Target, ribosomal protein L7Ae from Holdemania: MNNKVSGLLGIAARARKVATGDSVMAAIRQNKAKLVLLCTDCGSNAQKKIQDKCRFYGVDWIVEGTAEELSAVLGQPKRIACAILDEGLARSIQDAVMK

Starting design, a 94-residue minibinder: SNPGEKEVLKFVAELEKERKGYEPRNQQNISALLIIIAEIVRASPKSARRLLRILRRLRRHMKKYINDPEKLKEKLVEIHDELEKVEDEVDAEQ

Modelled complex:
């Protein structure tokens, strides 16, 4: 996970603008998720389910970082995905991944 | 490939063409559902009969609510929820 993405994700987590665990699917369904981040070592079934829901509800997603890196930044164990709830932070994270 | 799978994929292709007559948001939602249905039948051809019933219901909703995009959207959400349960069942069998 590059340093810009890690820093931005940390800011989003501290601002309570991140959904994790079971809340990711709810945030997508409710149009609260502005960007979904999936770890690189996400299981194929979990990845498929999250991508299918993102596609249906029109939510962008990216694959960035390992589950270990994501869990460390979020300060939560066993996190394979999260949803960014803030549009500006989501855009900043997407821009940082492309660089 | 499995005859039921071929029938499902043929139905999917028909609805891909038919969806173009709908409001853009519903065109996108229908396309997303059709992608999911195709993925399920390829992963589990045994699901073909159930998926054909869902496809027939999808087509009925499309025809019934062609002039009511908000009601059609509600029905598409219901179908998406049903497909999510089908995916869970297929995953559990594998």
């Amino acid at each position: 996970m590059n340093n810009k993405v890690s820093g931005l994700l940390g800011i989003a987590a501290r601002a309570r603008k991140v959904a994790t665990g079971d809340s990711v699917m709810a945030a997508i369904r409710q149009n609260k998720a502005k960007l979904v981040l999936l770890c690189t070592d996400c299981g194929s079934n979990a990845q498929k389910k999250i991508q299918d829901k993102c596609r249906f509800y029109g939510v962008d997603w990216i694959v960035e970082g390992t589950a270990e890196e994501l869990s460390a930044v979020l300060g939560q164990p066993k996190r394979i995905a999260c949803a960014i709830l803030d549009e500006g932070l989501a855009r900043s994270i997407q821009d940082a991944v492309m660089k | 490939s499995n005859p039921g799978e071929k029938e499902v994929l043929k139905f999917v292709a028909e609805l891909e063409k038919e969806r173009k007559g709908y409001e853009p948001r519903n065109q996108q939602n229908i396309s997303a559902l059709l992608i999911i249905i195709a993925e399920i039948v390829r992963a589990s051809p045994k699901s073909a009969r159930r998926l054909l019933r869902i496809l027939r219901r999808l087509r009925r909703h499309m025809k019934k609510y062609i002039n009511d995009p908000e009601k059609l959207k509600e029905k598409l959400v219901e179908i998406h929820d049903e497909l999510e349960k089908v995916e869970d069942e297929v995953d559990a069998e594998q």

The site was a largely helical surface of the target, where the aromatic Phe56 lay beside a charged stretch made up of Lys48, Lys49, Asp52, Lys53 and Arg55. The binder met it with helices 2 and 4. Its Asn29, Ala32, Leu33, Leu76, Val77 and His80 gathered around the Phe56 ring, while acidic side chains along helix 4 paired with the target's lysines and Arg29. Every statement about binding here is a prediction, with structures and outcomes alike computed rather than measured.

## Variant 1: position 77

Substituting binder Val77 to Trp, in helix 4, decreased predicted affinity relative to the start. Valine had rested against target Phe56, and the variant had no reliable bound structure. A bulky indole may not have fitted beside that ring.

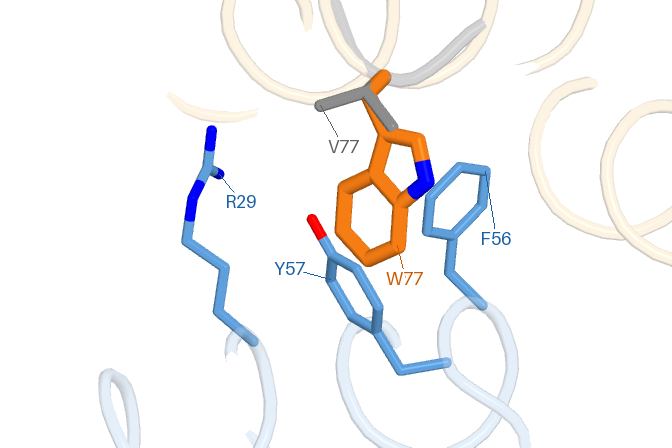
Val77 to Trp, overlaid on the earlier pose, with the old side chain gray, the new one orange and target Arg29, Phe56 and Tyr57 blue. In every panel, a dashed line is a polar contact in that particular model; the description keeps to bonds found in a majority of the models.

## Variant 2: positions 32 and 91

Ala32 to Trp with Asp91 to Ser was predicted to weaken binding. In helix 2, Ala32 had sat against target Arg55 and Phe56; in helix 4, Asp91 had touched target Asn45 and paired with Lys49. The complex could not be modelled with confidence, and the two effects could not be separated.

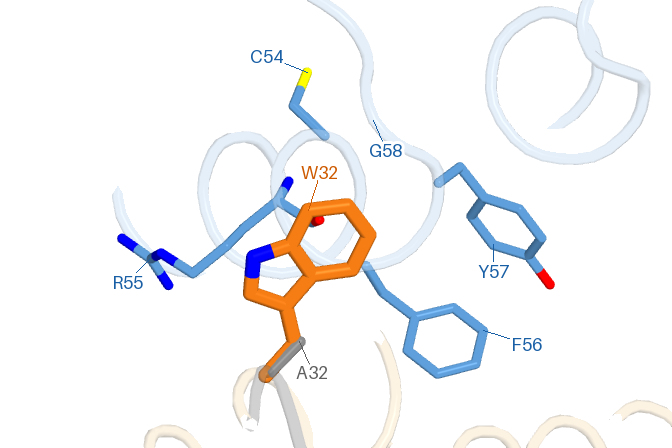
Ala32 to Trp, overlaid on the earlier pose near target Arg55 and Phe56.

## Variant 3: position 32

Predicted affinity decreased with Ala32 to Val alone. No dependable pose emerged, but valine adds only two methyl groups, which suggested that alanine had little spare room against target Arg55 and Phe56.

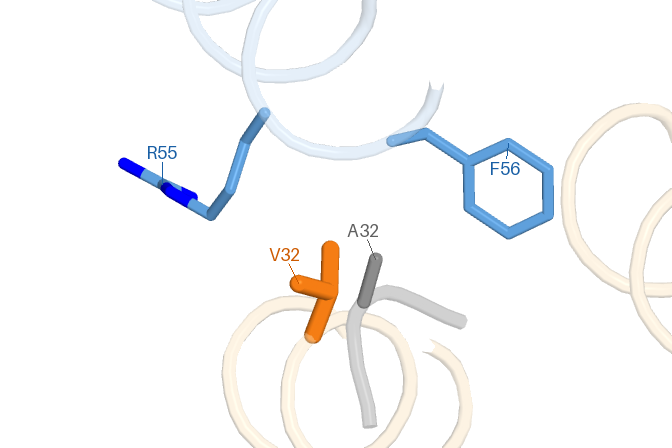
Ala32 to Val beside target Arg55 and Phe56.

## Variant 4: position 80

His80 to Val, in helix 4, greatly increased predicted affinity, and this variant became the running best. Valine touched target Lys53 and Phe56, as histidine had. Nearby, binder Asp81 and Glu84 gained salt bridges to target Lys53 and Lys49 respectively, while binder Asp91 lost its own. The smaller, nonpolar side chain may have let the helix settle into better charge pairing.

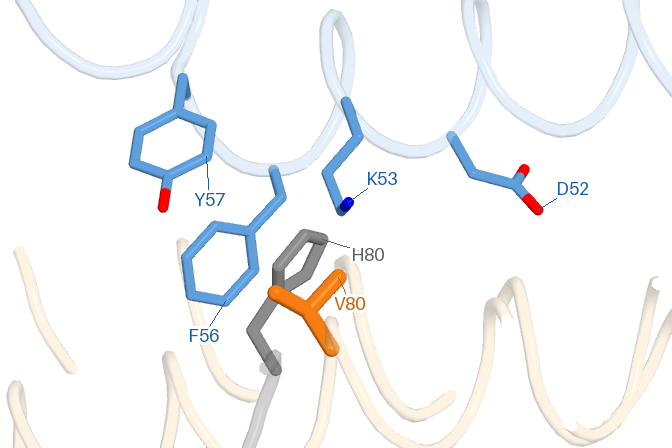
His80 to Val beside target Lys53 and Phe56.

## Variant 5: positions 36 and 91

Together, Ile36 to Val and Asp91 to Pro were predicted to weaken binding sharply against the running best. The original residues had contacted target Asp52 and Asn45 respectively, and the variant's placement was uncertain. Shortening Ile36 could have cost packing, and proline, which lacks a backbone NH, could have disturbed helix 4.

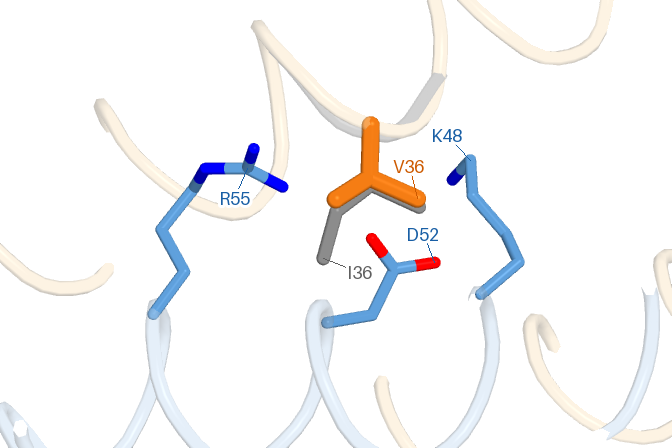
Ile36 to Val, overlaid on the earlier pose near target Lys48, Asp52 and Arg55.

## Variant 6: positions 29, 39 and 87

Asn29 to Glu, Glu39 to Asp and Glu87 to Gln increased predicted affinity, and all three were carried forward. Binder residue 29 stayed against target Phe56. Asp39 kept the salt bridge to target Lys48 but not the one to Arg55, and Gln87 only grazed Lys48, where glutamate had formed an ion pair.

A few other contacts also disappeared. One plausible compensation was that neutral Gln87 removed a negative charge close to target Asp52, although no substitution was tested alone.

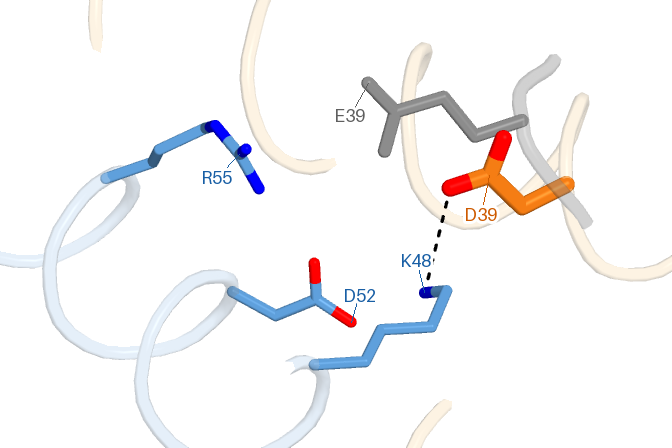
Glu39 to Asp beside target Lys48, Asp52 and Arg55.

## Variant 7: positions 29 and 80

Glu29 to Lys with Val80 to His was predicted to strengthen binding, giving a new running best. Binder Lys29 still lay against target Phe56 and added a hydrogen bond to its backbone. The restored His80 touched target Lys53 and Phe56, whereas valine had by then touched only Phe56.

Binder Gln87 gained a hydrogen bond to target Lys48 and binder Asp91 again paired with Lys49, though binder Asp81 lost its bridge to Lys53. Since valine had earlier outperformed histidine, either Lys29 outweighed a cost or the preference at position 80 depended on its surroundings.

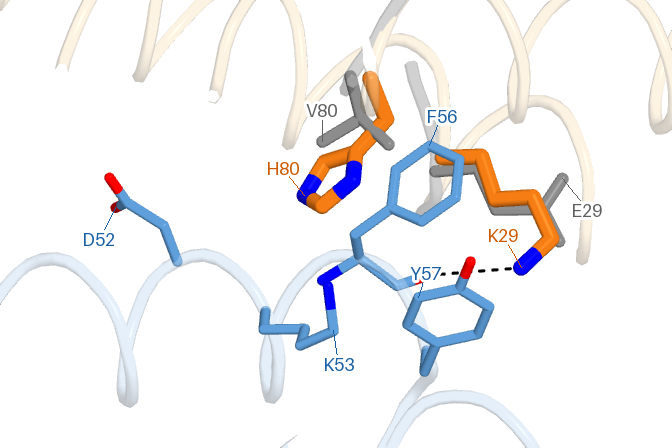
Val80 to His and Glu29 to Lys beside target Lys53 and Phe56.

## Variant 8: positions 29, 32 and 87

A large decrease in predicted affinity followed Lys29 to Arg, Ala32 to Leu and Gln87 to Met. Lys29 and Gln87 had supplied hydrogen bonds to target Phe56 and Lys48, and no trustworthy structure showed what replaced them. Crowding at binder position 32 would fit variant 3, but all three substitutions could have contributed.

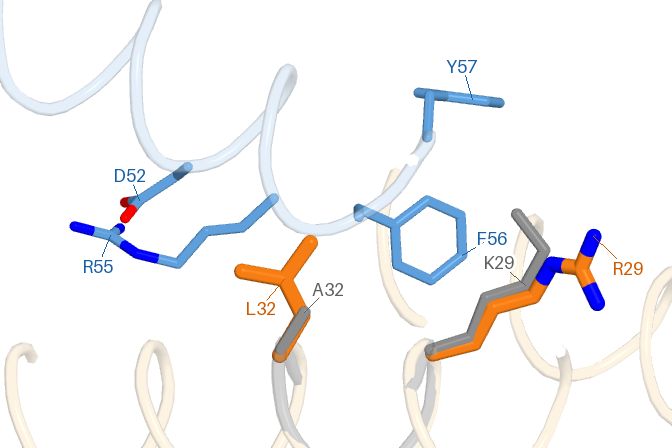
Lys29 to Arg and Ala32 to Leu, overlaid on the earlier pose near target Arg55 and Phe56.

## Variant 9: positions 29, 33 and 88

Lys29 to Gly, Leu33 to Ala and Asp88 to Ala were predicted to weaken binding greatly. They cut back two side chains around target Phe56 and removed an acidic partner of target Lys49. The bound arrangement was unresolved, but lost packing, lost charge pairing and glycine's poor helix propensity were all possible causes.

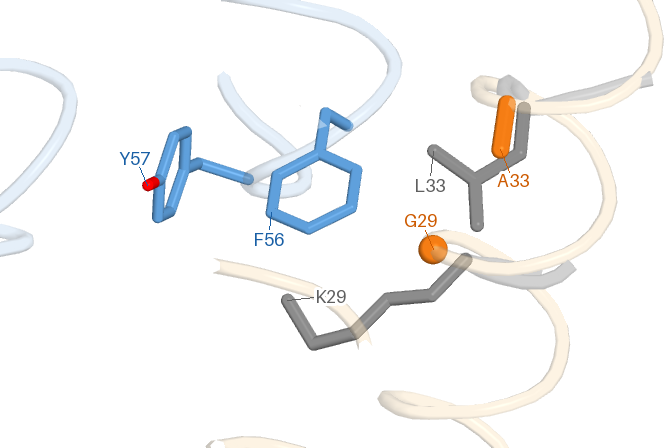
Lys29 to Gly and Leu33 to Ala beside target Phe56 and Tyr57.

## Variant 10: positions 76, 77 and 88

Predicted affinity decreased steeply with Leu76 to Ile, Val77 to Ile and Asp88 to Pro. Both isoleucines still met target Phe56, but target Lys49 lost its salt bridges to binder residues 88 and 91. Binder Gln87 also shifted its hydrogen bond from target Lys48 to Asp52. Proline may have distorted this end of helix 4 besides removing a charge.

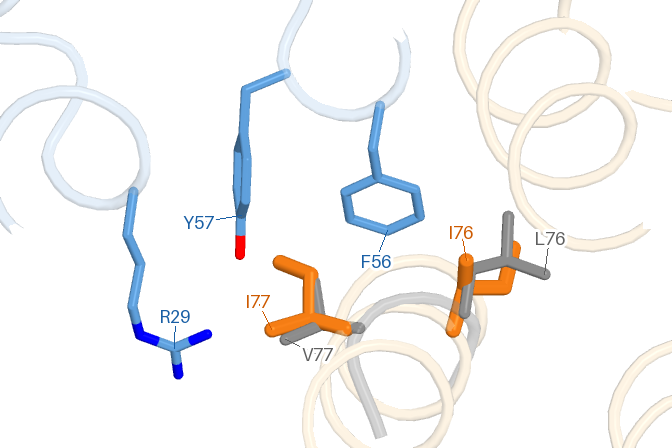
Val77 to Ile and Leu76 to Ile beside target Arg29, Phe56 and Tyr57.

## Variant 11: position 84

Glu84 to Phe, in helix 4, decreased predicted affinity. A salt bridge to target Lys53 gave way to packing against target Met25, Lys49 and Lys53, and binder Gln87 lost its hydrogen bond. Among these lysines, a negative charge was apparently worth more than added nonpolar contact.

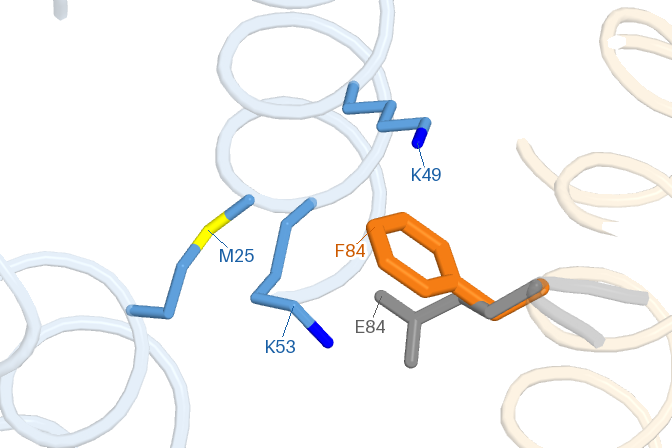
Glu84 to Phe beside target Met25, Lys49 and Lys53.

## Variant 12: positions 32 and 91

Binding was predicted to weaken greatly with Ala32 to Arg and Asp91 to Glu. Arg32 still touched target Arg55 and Phe56 but brought a like charge close to Arg55, while Glu91 failed to keep the bridge to target Lys49. Binder Gln28 lost a hydrogen bond to the backbone of target Arg55, and binder Ile36 and Asp39 lost packing, as though helix 2 had been pushed away.

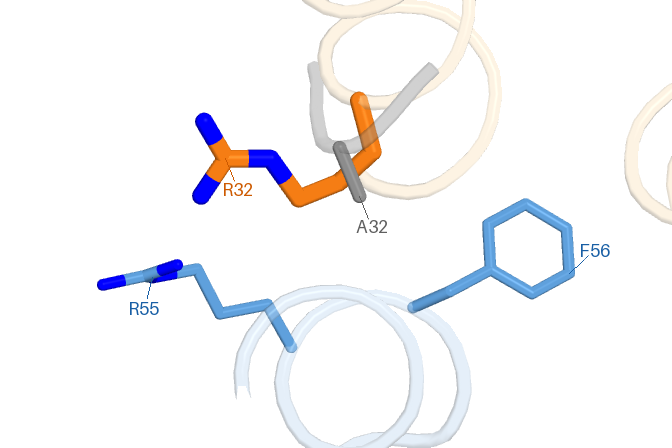
Ala32 to Arg beside target Arg55 and Phe56.

## Variant 13: positions 28, 32 and 91

Gln28 to Met, Ala32 to Leu and Asp91 to Leu sharply decreased predicted affinity. Met28 could not keep the hydrogen bond to target Arg55, and Leu91 traded a salt bridge for contact with target Asn45. Leu32 still met target Arg55 and Phe56, but binder Leu76 and Val77 no longer reached the ring, suggesting that leucine acted as a wedge.

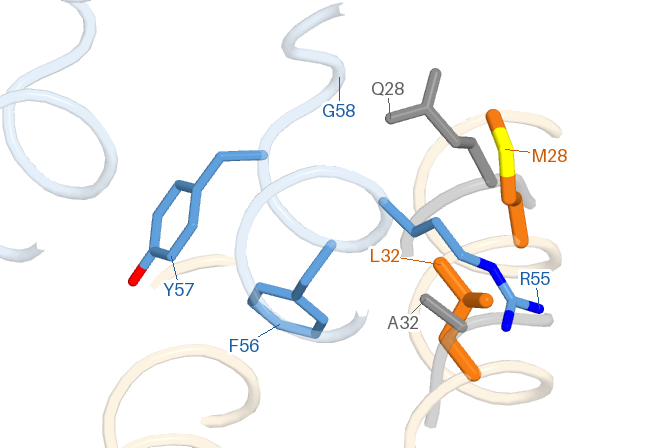
Ala32 to Leu and Gln28 to Met beside target Arg55 and Phe56.

## Variant 14: positions 28 and 80

Pairing Gln28 to Tyr with His80 to Ile was predicted to weaken binding. Ile80 preserved the contacts with target Lys53 and Phe56, whereas Tyr28 gave up the hydrogen bond to target Arg55 and found no lasting partner. Binder Gln87 and Asp91 also lost their polar interactions, and these losses together may explain the decrease.

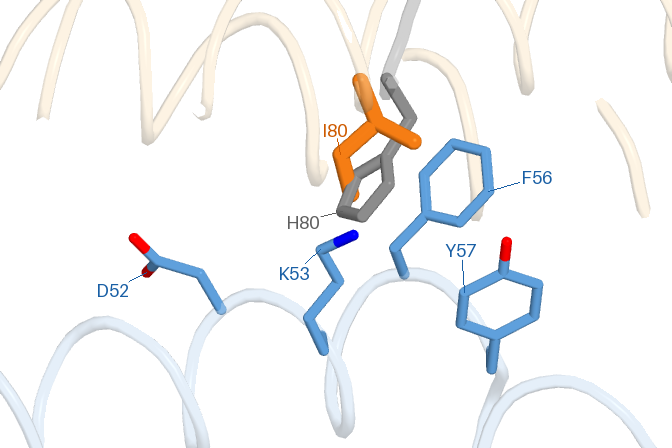
His80 to Ile beside target Lys53 and Phe56.

## Variant 15: position 33

Leu33 to Ile, in helix 2, left predicted affinity essentially unchanged, and the running best kept leucine. Both isomers lay against target Phe56, which seemed to tolerate different branching in a hydrophobic neighbour of the same size.

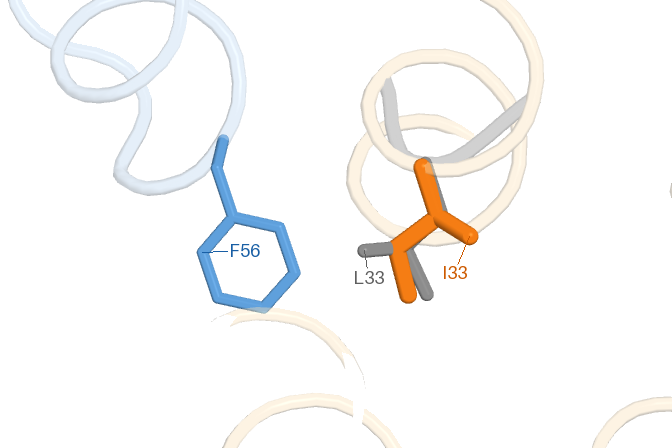
Leu33 to Ile beside target Phe56.

## Variant 16: positions 29 and 35

With Lys29 to Tyr and Ile35 to Tyr, predicted affinity decreased. Tyr29 stayed against target Phe56 without the backbone hydrogen bond. Tyr35 leaned on target Arg55, which isoleucine had scarcely reached, and packing against target Lys48 passed from binder Asp39 to Gln87. The added contact perhaps did not repay the lost hydrogen bond.

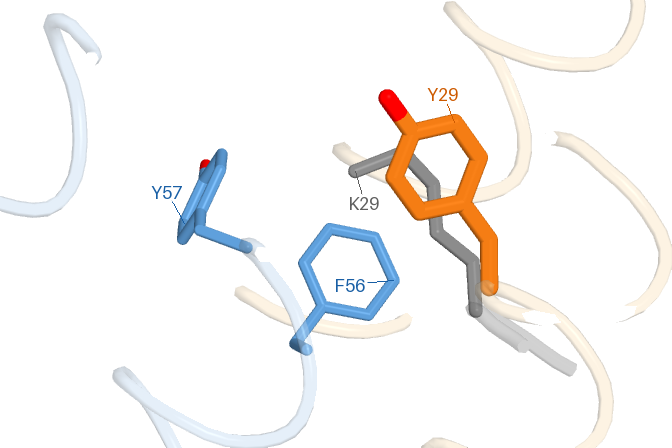
Lys29 to Tyr beside target Phe56 and Tyr57.

## Variant 17: positions 36 and 77

Ile36 to Met with Val77 to Ile made little difference to predicted affinity, and neither was kept. The new residues preserved contact with target Asp52 and Phe56 respectively, although binder Gln87 lost its hydrogen bond. Modest hydrophobic substitutions appeared acceptable here, unlike tryptophan at position 77.

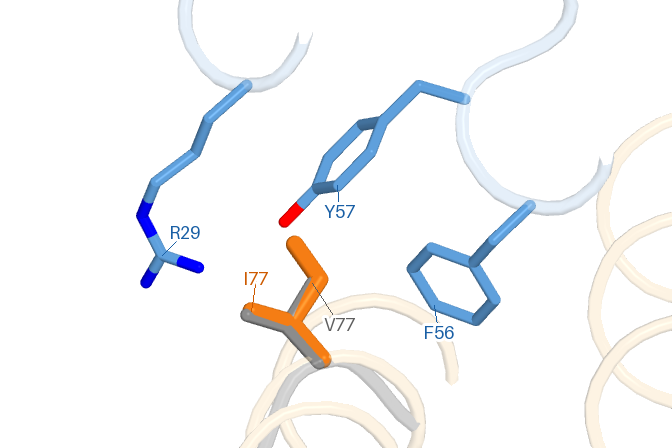
Val77 to Ile beside target Arg29, Phe56 and Tyr57.

## Variant 18: position 91

Predicted affinity held about level with Asp91 to Asn, so the running best stood. The salt bridge to target Lys49 was replaced by contact with target Asn45. That bridge seemed dispensable, perhaps because binder Asp88 already paired with the same lysine.

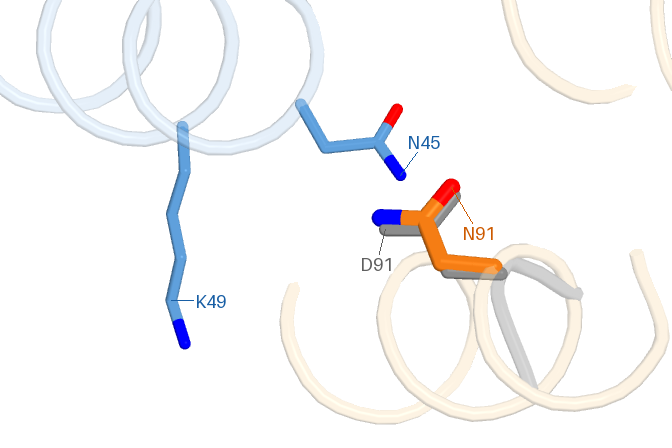
Asp91 to Asn beside target Asn45 and Lys49.

## The overall best and what the target favors

Variant 7 was the best overall, with far higher predicted affinity than the start. Its net substitutions were Asn29 to Lys, Glu39 to Asp and Glu87 to Gln.

Final design: SNPGEKEVLKFVAELEKERKGYEPRNQQKISALLIIIADIVRASPKSARRLLRILRRLRRHMKKYINDPEKLKEKLVEIHDELEKVQDEVDAEQ

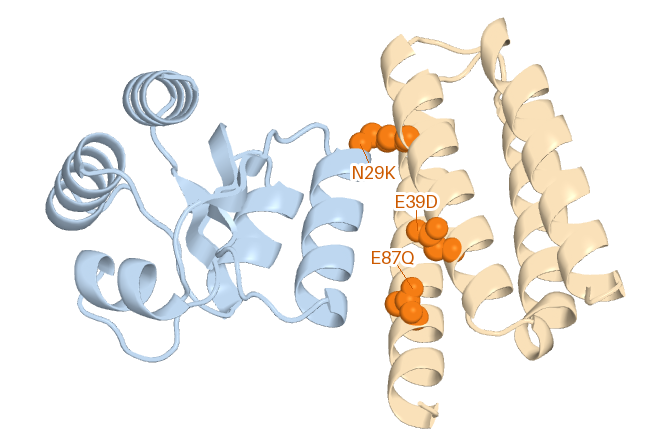
The final complex, with the target pale blue, the binder pale orange and side chains that differ from the start as orange spheres.

The predictions favored a close-fitting pocket around target Phe56, with a small alanine at binder position 32 and medium aliphatic side chains at 33, 76 and 77. Position 80 took valine or histidine, depending on context. Beside the pocket, the best design used Gln28 and Lys29 to hydrogen-bond to the target's backbone, and isoleucine or methionine served at position 36.

Along the charged stretch, the favored pattern was acidic binder residues at 39, 81, 84 and 88, facing target Lys48, Arg29, Lys53 and Lys49 respectively, with a neutral amide at 87 near target Asp52. Binder position 91 accepted aspartate or asparagine. The predictions argued against enlarging Ala32 and against aromatic rings at 77 or 84. Less directly, because the evidence came from combined substitutions, they also disfavored proline in helix 4, trimming the pocket's side chains and giving up the hydrogen bonds from positions 28 and 29.